Engineer: The target is a MarR family winged helix-turn-helix transcriptional regulator from Bacillaceae, and the binder is a 71-residue minibinder.

Target sequence: MIKLIRSLGLHQPGQTPCGQPISISEAHTIMEIQLRGEVTQFNLTQILNLKKSTVSRLVQQLEKKEWVNRETSPKDQRMKILRLSEKGEKVAQRLDTSRIEKFNSILANIPENRHKEVIVGLELLIHAITSTNE

Starting binder: MSSVIRSIKWGIILGKSKKEIYKELEKNYGDSDKEKLLRDAIEFVRSAKNPYDLFDALQVFLFVLKYLSEN

A model of the two together, with the target as the first chain:
Amino acid sequence: MIKLIRSLGLHQPGQTPCGQPISISEAHTIMEIQLRGEVTQFNLTQILNLKKSTVSRLVQQLEKKEWVNRETSPKDQRMKILRLSEKGEKVAQRLDTSRIEKFNSILANIPENRHKEVIVGLELLIHAITSTNE
Amino acid sequence: MSSVIRSIKWGIILGKSKKEIYKELEKNYGDSDKEKLLRDAIEFVRSAKNPYDLFDALQVFLFVLKYLSEN
Repeated sequence: MIKLIRSLGLHQPGQTPCGQPISISEAHTIMEIQLRGEVTQFNLTQILNLKKSTVSRLVQQLEKKEWVNRETSPKDQRMKILRLSEKGEKVAQRLDTSRIEKFNSILANIPENRHKEVIVGLELLIHAITSTNE
Repeated sequence: MSSVIRSIKWGIILGKSKKEIYKELEKNYGDSDKEKLLRDAIEFVRSAKNPYDLFDALQVFLFVLKYLSEN
């Protein structure tokens, strides 16, 4: 209990659970790479909608933190392939846990006896939205 | 489609300030892009495949509506 309270009180907003700071761009990039398994650096510029120079700097920052590994394609030296490192995978897992914790913390503002109602409502809304696309 | 809207999601999840997230919005959406911003937020809702993703998308959508109402 006390360690948990101190941990929450000692972390600045936007930090990982391990205490390393993470920017919006860094979190977004890590999760996009995790989603795809690997990406080319060119594809990352399109995914993030950022200039090539900005993405290059961002990738250098992620490499310095040892969250992303960059390799040159065997077929094309101009093609840089990005994958999460072992440390980067752990950061991605913590970010995913954080979004679940955020969901649950907001749900906690609703009486417990209505939580199932909220979940069912969200599932119904998803169904309605996907049916409209047809 | 650009995934800029997902960057706003991460701003919210990470607990970044409203001012900091507004900077991200202003960087990617100018005054002439307000309709595009709304369309991107709606498409983000439509892309949700589970309750957690939908909840994220709805938070972003509400945030975008608030932003547009103030600007």

How does the starting design sit?

Analyst: Mainly through helices 1 and 4. In helix 1, W10 lies against target A27, H28, M31 and L95, and R6 forms a salt bridge with target E32. In helix 4, P51, Y52, L54 and F55 cover a hydrophobic patch including target F103, I106, L122 and I126, while D53 and D56 pair with target R99. All structures and outcomes here are computed from modelled complexes, not measured.

Engineer: Does the mutant with D53E and Q59Y lose affinity for the target?

Analyst: Yes, it is predicted to. The longer E53 only grazes target R99, where aspartate makes a salt bridge. Y59 gains contact with target K102, but binder S3 loses its hydrogen bonds to target H28. The lost polar contacts may outweigh the gain, so the starting design stays.

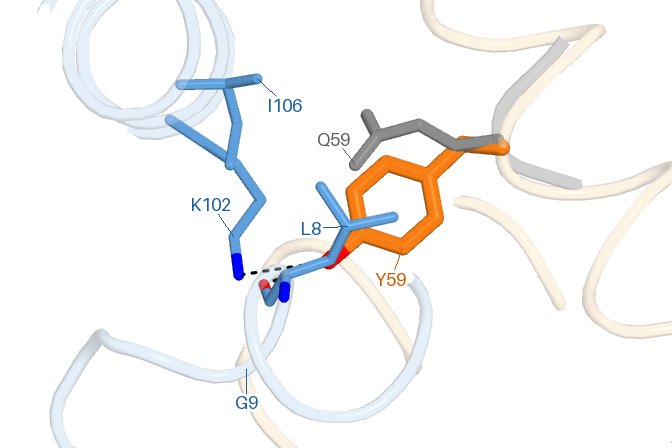
Q59Y near target K102 and I106, with the old side chain gray, the new one orange and target residues blue. The close-ups each come from a single predicted structure, whose polar contacts are dashed; the description keeps to bonds found in a majority of the models.

Engineer: What is the expected outcome of V4T with S7F, relative to the best design so far?

Analyst: Likely much improved, and both edits carry forward. In helix 1, serine 7 rests against target H28, whereas phenylalanine lies against target I24 and S25. Valine 4 skims target L48 and N49, and threonine makes no lasting contact. Burying an aromatic ring is the plausible source of the gain, though the edits arrive together.

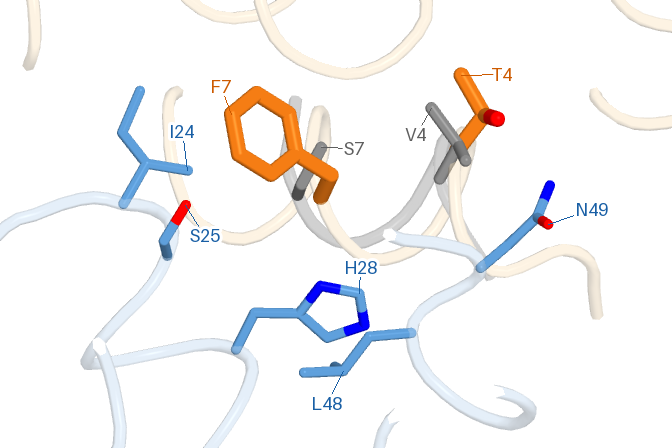
S7F and V4T with target I24, S25, H28, L48 and N49.

Engineer: With I12L and D56G, would you call the result a stronger or weaker binder?

Analyst: Weaker, by prediction, so neither is kept. L12 gains a backbone hydrogen bond to target K102, but G56 gives up the salt bridge to target R99. Glycine also tends to destabilise helices, making D56G the likelier cause.

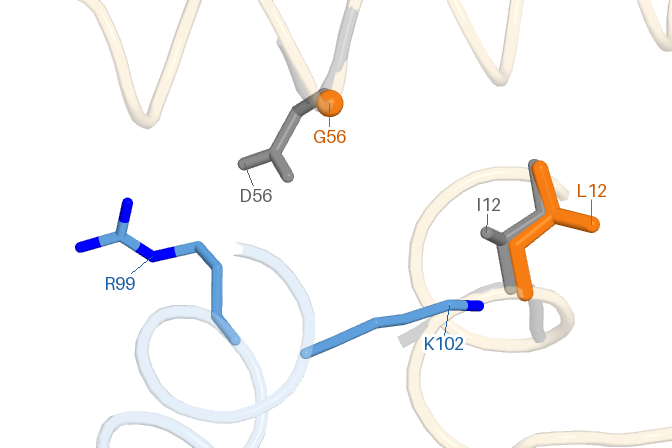
I12L and D56G with target R99 and K102.

Engineer: Where does the mutant with K16Y and I21D stand against the best design so far?

Analyst: Behind it in the predictions. In the loop, Y16 keeps lysine's hydrogen bond to the target I22 backbone and adds contact with target G14. Position 21 only brushes target I24 either way. However, binder L14, E24 and N28 each lose a contact, so an aspartate replacing a hydrophobic residue may be unsettling helix 2.

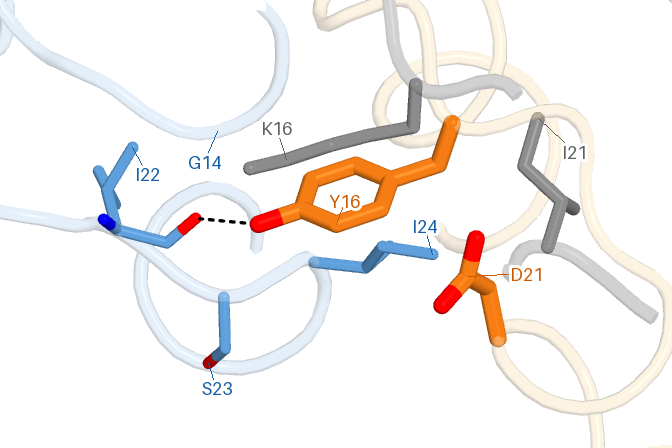
K16Y and I21D with target G14, I22, S23 and I24.

Engineer: Characterise the effect of F7I with P51K on binding.

Analyst: Strongly unfavourable in the model. I7 keeps target I24 but loses S25. At the start of helix 4, lysine leaves proline's site against target L122, E123 and I126 for target F103, bringing a charge to a hydrophobic patch. Either edit could be costly.

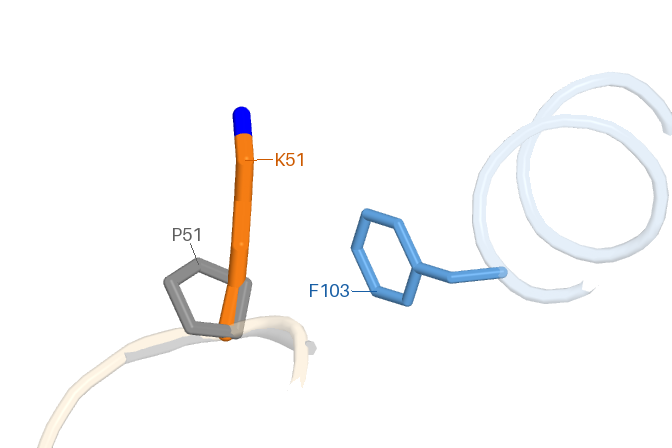
P51K near target F103, with the old binder laid onto the new pose.

Engineer: Does the mutant with S3A and Y52M lose affinity?

Analyst: No, it is predicted to gain affinity, and it becomes the best design so far. A3 still touches target L48, without serine's hydrogen bond to that backbone. M52 keeps tyrosine's contacts with target I100 and F103 and adds R99, while binder R6 gains a hydrogen bond to target H28. Alanine favours helices and flexible methionine may fit more closely, but the credit cannot be divided.

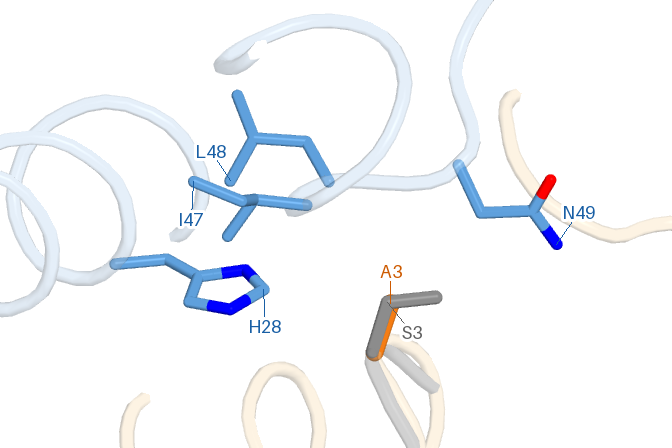
S3A with target H28, I47, L48 and N49.

Engineer: What outcome is expected for N28D with R46K?

Analyst: Likely comparable, so the best design so far is unchanged. D28 touches target L50 as asparagine does. In helix 3, K46 keeps arginine's contacts with target I129 and N133 and adds a backbone hydrogen bond to N133, with no evident benefit.

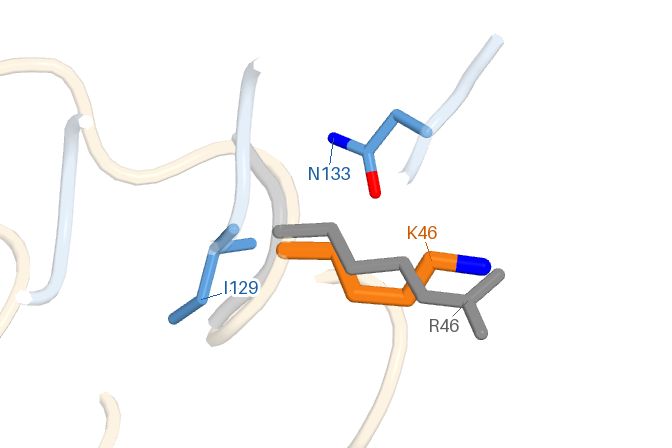
R46K with target I129 and N133.

Engineer: Would R6K with R46K make a stronger or weaker binder?

Analyst: Neither; predicted binding is about as before. K6 keeps the salt bridge to target E32, but loses arginine's hydrogen bonds to target H28 and the I47 backbone and sits near the like charge of target R36. K46 again bonds to target N133. Those arginine hydrogen bonds appear dispensable.

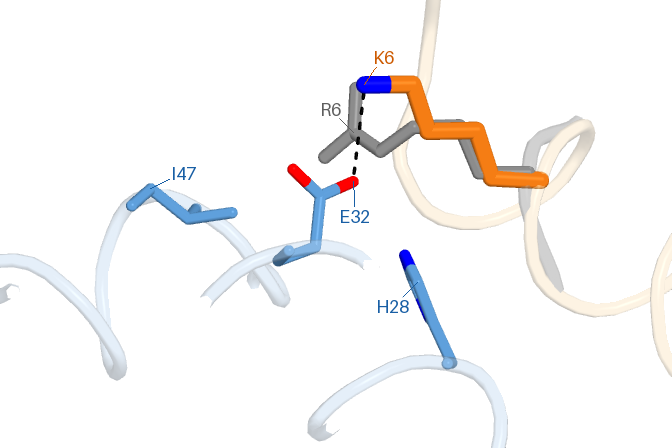
R6K with target H28, E32 and I47.

Engineer: Where does the mutant with R46N and L58M stand?

Analyst: Level with the best design so far, as modelled. The shorter N46 largely withdraws from target I129 and N133, and position 58 only grazes target L122 as either leucine or methionine. This suggests the contacts at 46 contribute little.

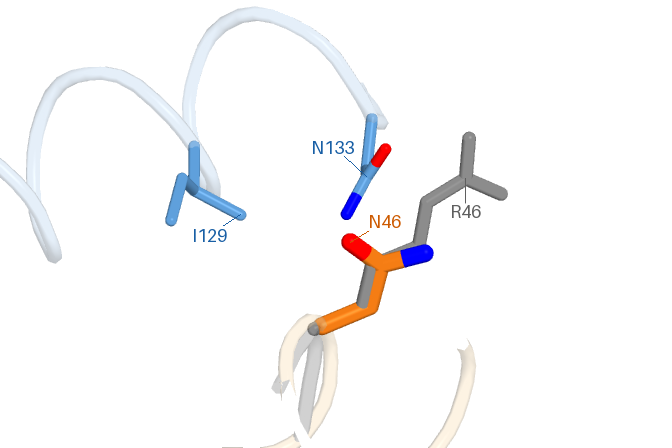
R46N with target I129 and N133.

Engineer: How do R6I and P51I together affect binding?

Analyst: The predicted effect is neutral. I6 still touches target H28 but loses the hydrogen bonds and the salt bridge to target E32. I51 keeps target I119 and trades L122 and E123 for F103. Unless the edits offset each other, position 6 needs no charge and position 51 accepts another nonpolar residue.

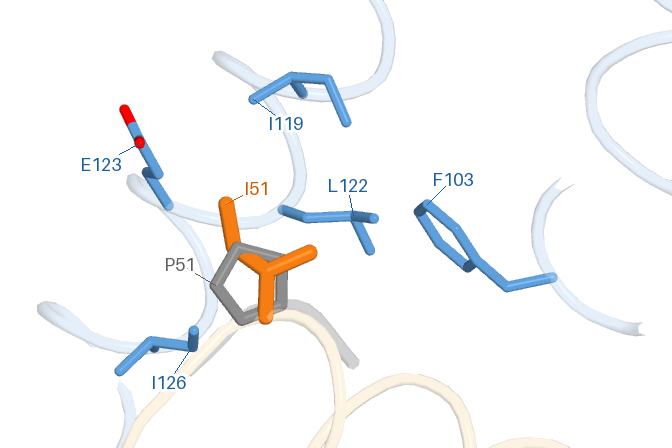
P51I with target F103, I119, L122, E123 and I126.

Engineer: Does the mutant with F7M and Y29L lose affinity?

Analyst: Yes, the predicted loss is large. M7 touches target I24 but not S25. In helix 2, Y29 hydrogen-bonds to the target L48 backbone and lies against target N49 and L50; leucine, shorter and without a hydroxyl, holds none of these. Binder R6 also loses its hydrogen bonds. Removing both rings probably loosens this side of the interface.

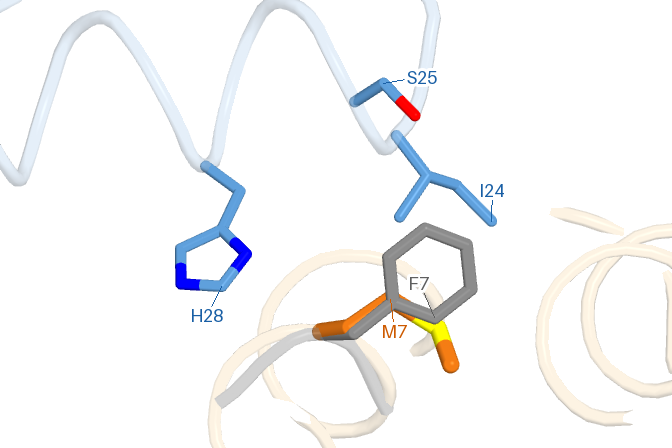
F7M with target I24, S25 and H28.

Engineer: What is the expected outcome of A3V with G11W?

Analyst: Likely severely impaired. The mutant has no reliable modelled placement, so its contacts cannot be read. Beforehand, A3 touches target L48 and G11 lies close to target I24. Tryptophan may not fit where glycine leaves so little bulk, and branched valine suits a helix less than alanine, but both explanations are guesses.

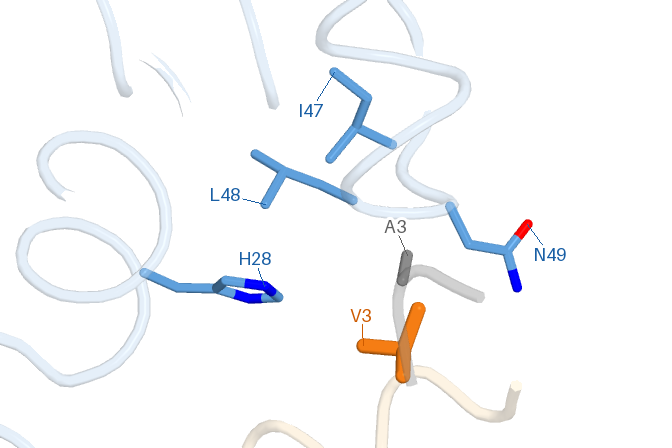
A3V with target H28, I47, L48 and N49.

Engineer: Would I13L with E24F give a stronger or weaker binder?

Analyst: Much weaker, the model predicts. In helix 1, L13 keeps target R99 but loses isoleucine's contact with S98. In helix 2, binder residue 24 shifts from target I24 to target L50 on becoming phenylalanine. These modest changes do not explain so large a drop.

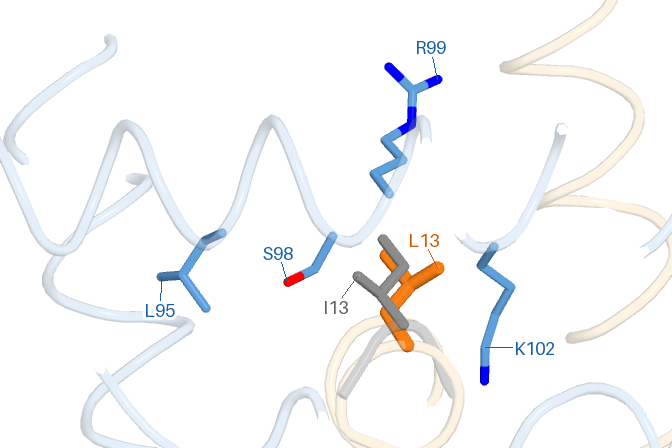
I13L with target L95, S98, R99 and K102.

Engineer: Where does the mutant with I12E and L14M stand?

Analyst: Level with the best design so far in predicted binding. M14 covers target I22, I24 and A27 just as leucine does, consistent with their similar size and nonpolar character. Isoleucine 12 hardly meets target K102; glutamate bonds to it through the backbone, without forming a salt bridge.

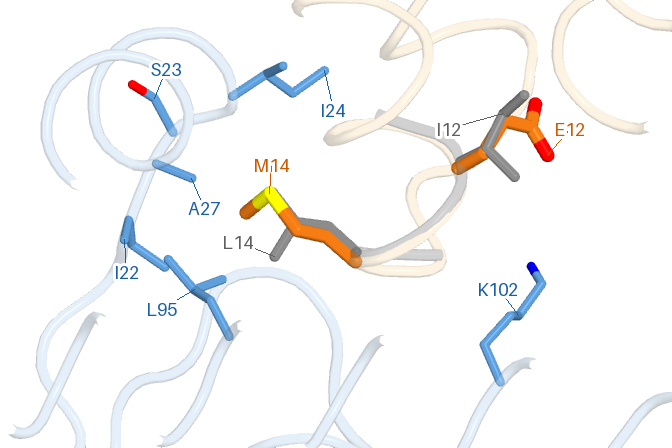
L14M and I12E with target I22, I24, A27 and K102.

Engineer: Characterise the effect of F7I with Y29M.

Analyst: Binding is predicted to suffer greatly. I7 again misses target S25, and M29 loses tyrosine's hold on target L48, N49 and L50. As with the earlier pair at these positions, hydrophobicity alone seems unable to replace the rings' shape or the tyrosine hydroxyl.

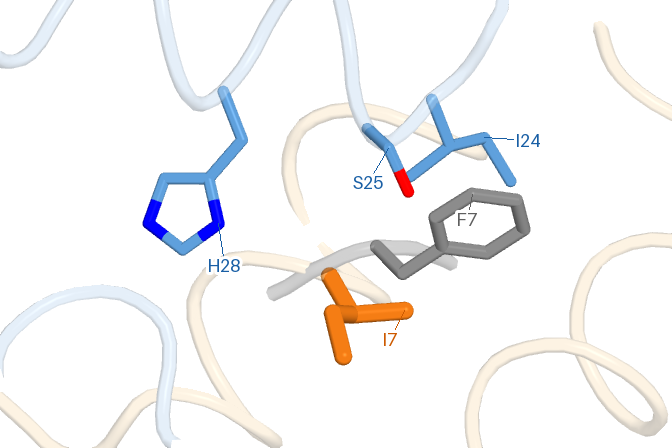
F7I with target I24, S25 and H28.

Engineer: Does the mutant with F7M and L14M lose affinity?

Analyst: Yes, predicted affinity falls. M14 keeps leucine's contacts, while M7 loses target S25. Because L14M is tolerated alongside I12E, this points to F7M. The drop is smaller than for F7M with Y29L, suggesting that Y29 contributes too.

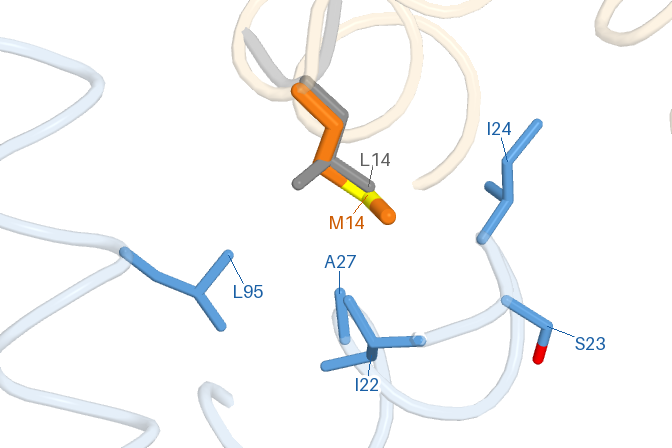
L14M with target I22, S23, I24, A27 and L95.

Engineer: What outcome is expected for R6K with I12N?

Analyst: Likely comparable to the best design so far. K6 again keeps the salt bridge to target E32 without arginine's hydrogen bonds. N12 makes the backbone hydrogen bond to target K102 also seen with leucine and glutamate, and none of those mutants improves.

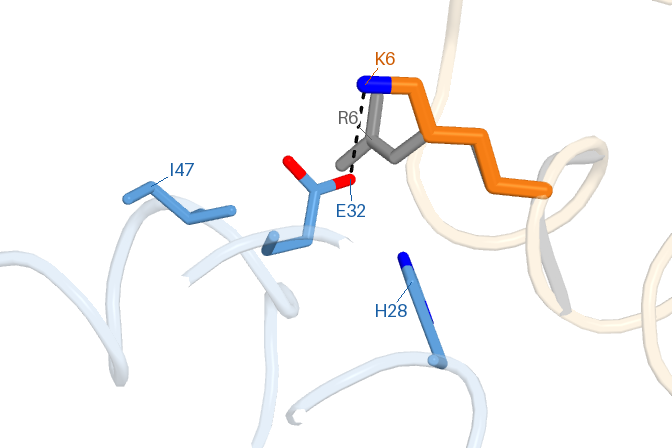
R6K with target H28, E32 and I47.

Engineer: Would G15S with R46A make a stronger or weaker binder?

Analyst: Neither, according to the prediction. In the loop, S15 sits closer to target P13 than glycine does and hydrogen-bonds to target K102. A46 loses target I129 and only skims N133. The edits could cancel, but the asparagine result also suggests position 46 is permissive.

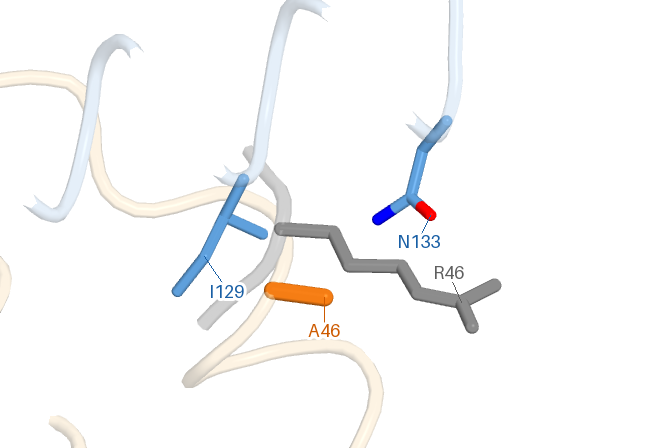
R46A with target I129 and N133.

Engineer: Where does the mutant with L14F and L58E stand?

Analyst: Far behind the best design so far in the predictions. F14 trades target I24 for L95 and gains a backbone hydrogen bond with target G14. Leucine 58 lightly touches target L122, whereas glutamate presses against target I126, and binder L54 loses target L122. A charge on this hydrophobic patch is probably costly, though the bulkier F14 may share the blame.

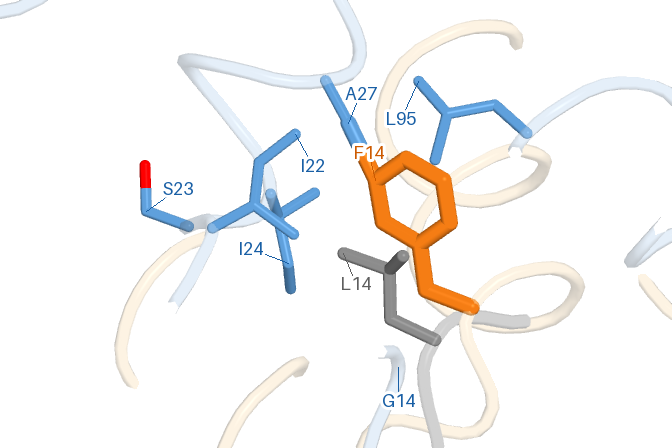
L14F with target G14, I22, I24, A27 and L95.

Engineer: Which design is best overall?

Analyst: The one carrying S3A, V4T, S7F and Y52M. It is predicted to bind far better than the start, with a confidently modelled interface.

Final binder: MSATIRFIKWGIILGKSKKEIYKELEKNYGDSDKEKLLRDAIEFVRSAKNPMDLFDALQVFLFVLKYLSEN

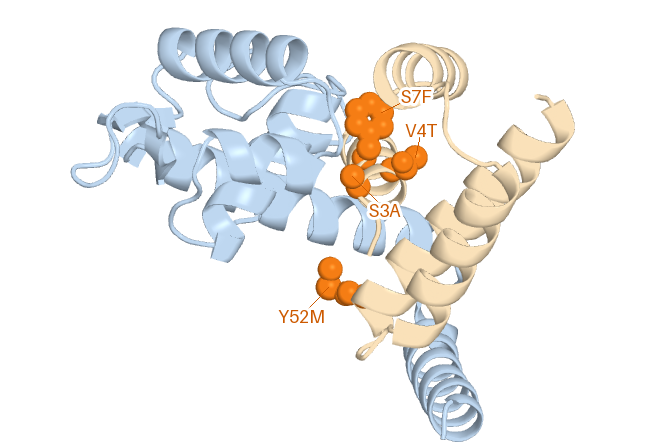
The final complex, with the target pale blue, the binder pale orange and the side chains that differ from the start as orange spheres.

Engineer: What does this target want from a binder?

Analyst: The predictions favour phenylalanine at 7, against target I24 and S25, and tyrosine at 29, reaching the target loop at N49 and L50. They favour leucine or methionine at 14 and small residues at 3 and 11, with I13, K16 and E24 left in place. W10, L54 and F55 supply hydrophobic contacts, though none is varied. In helix 4, they favour nonpolar residues at 51 and 58, methionine at 52, and aspartates at 53 and 56 facing target R99. Positions 6, 12 and 46 appear tolerant.

They argue against removing the rings at 7 and 29, adding bulk at 11, breaking the salt bridges to target R99, or placing charges on the hydrophobic patch around target F103 and I126. Since every mutant pairs two edits, each single-position preference remains an inference.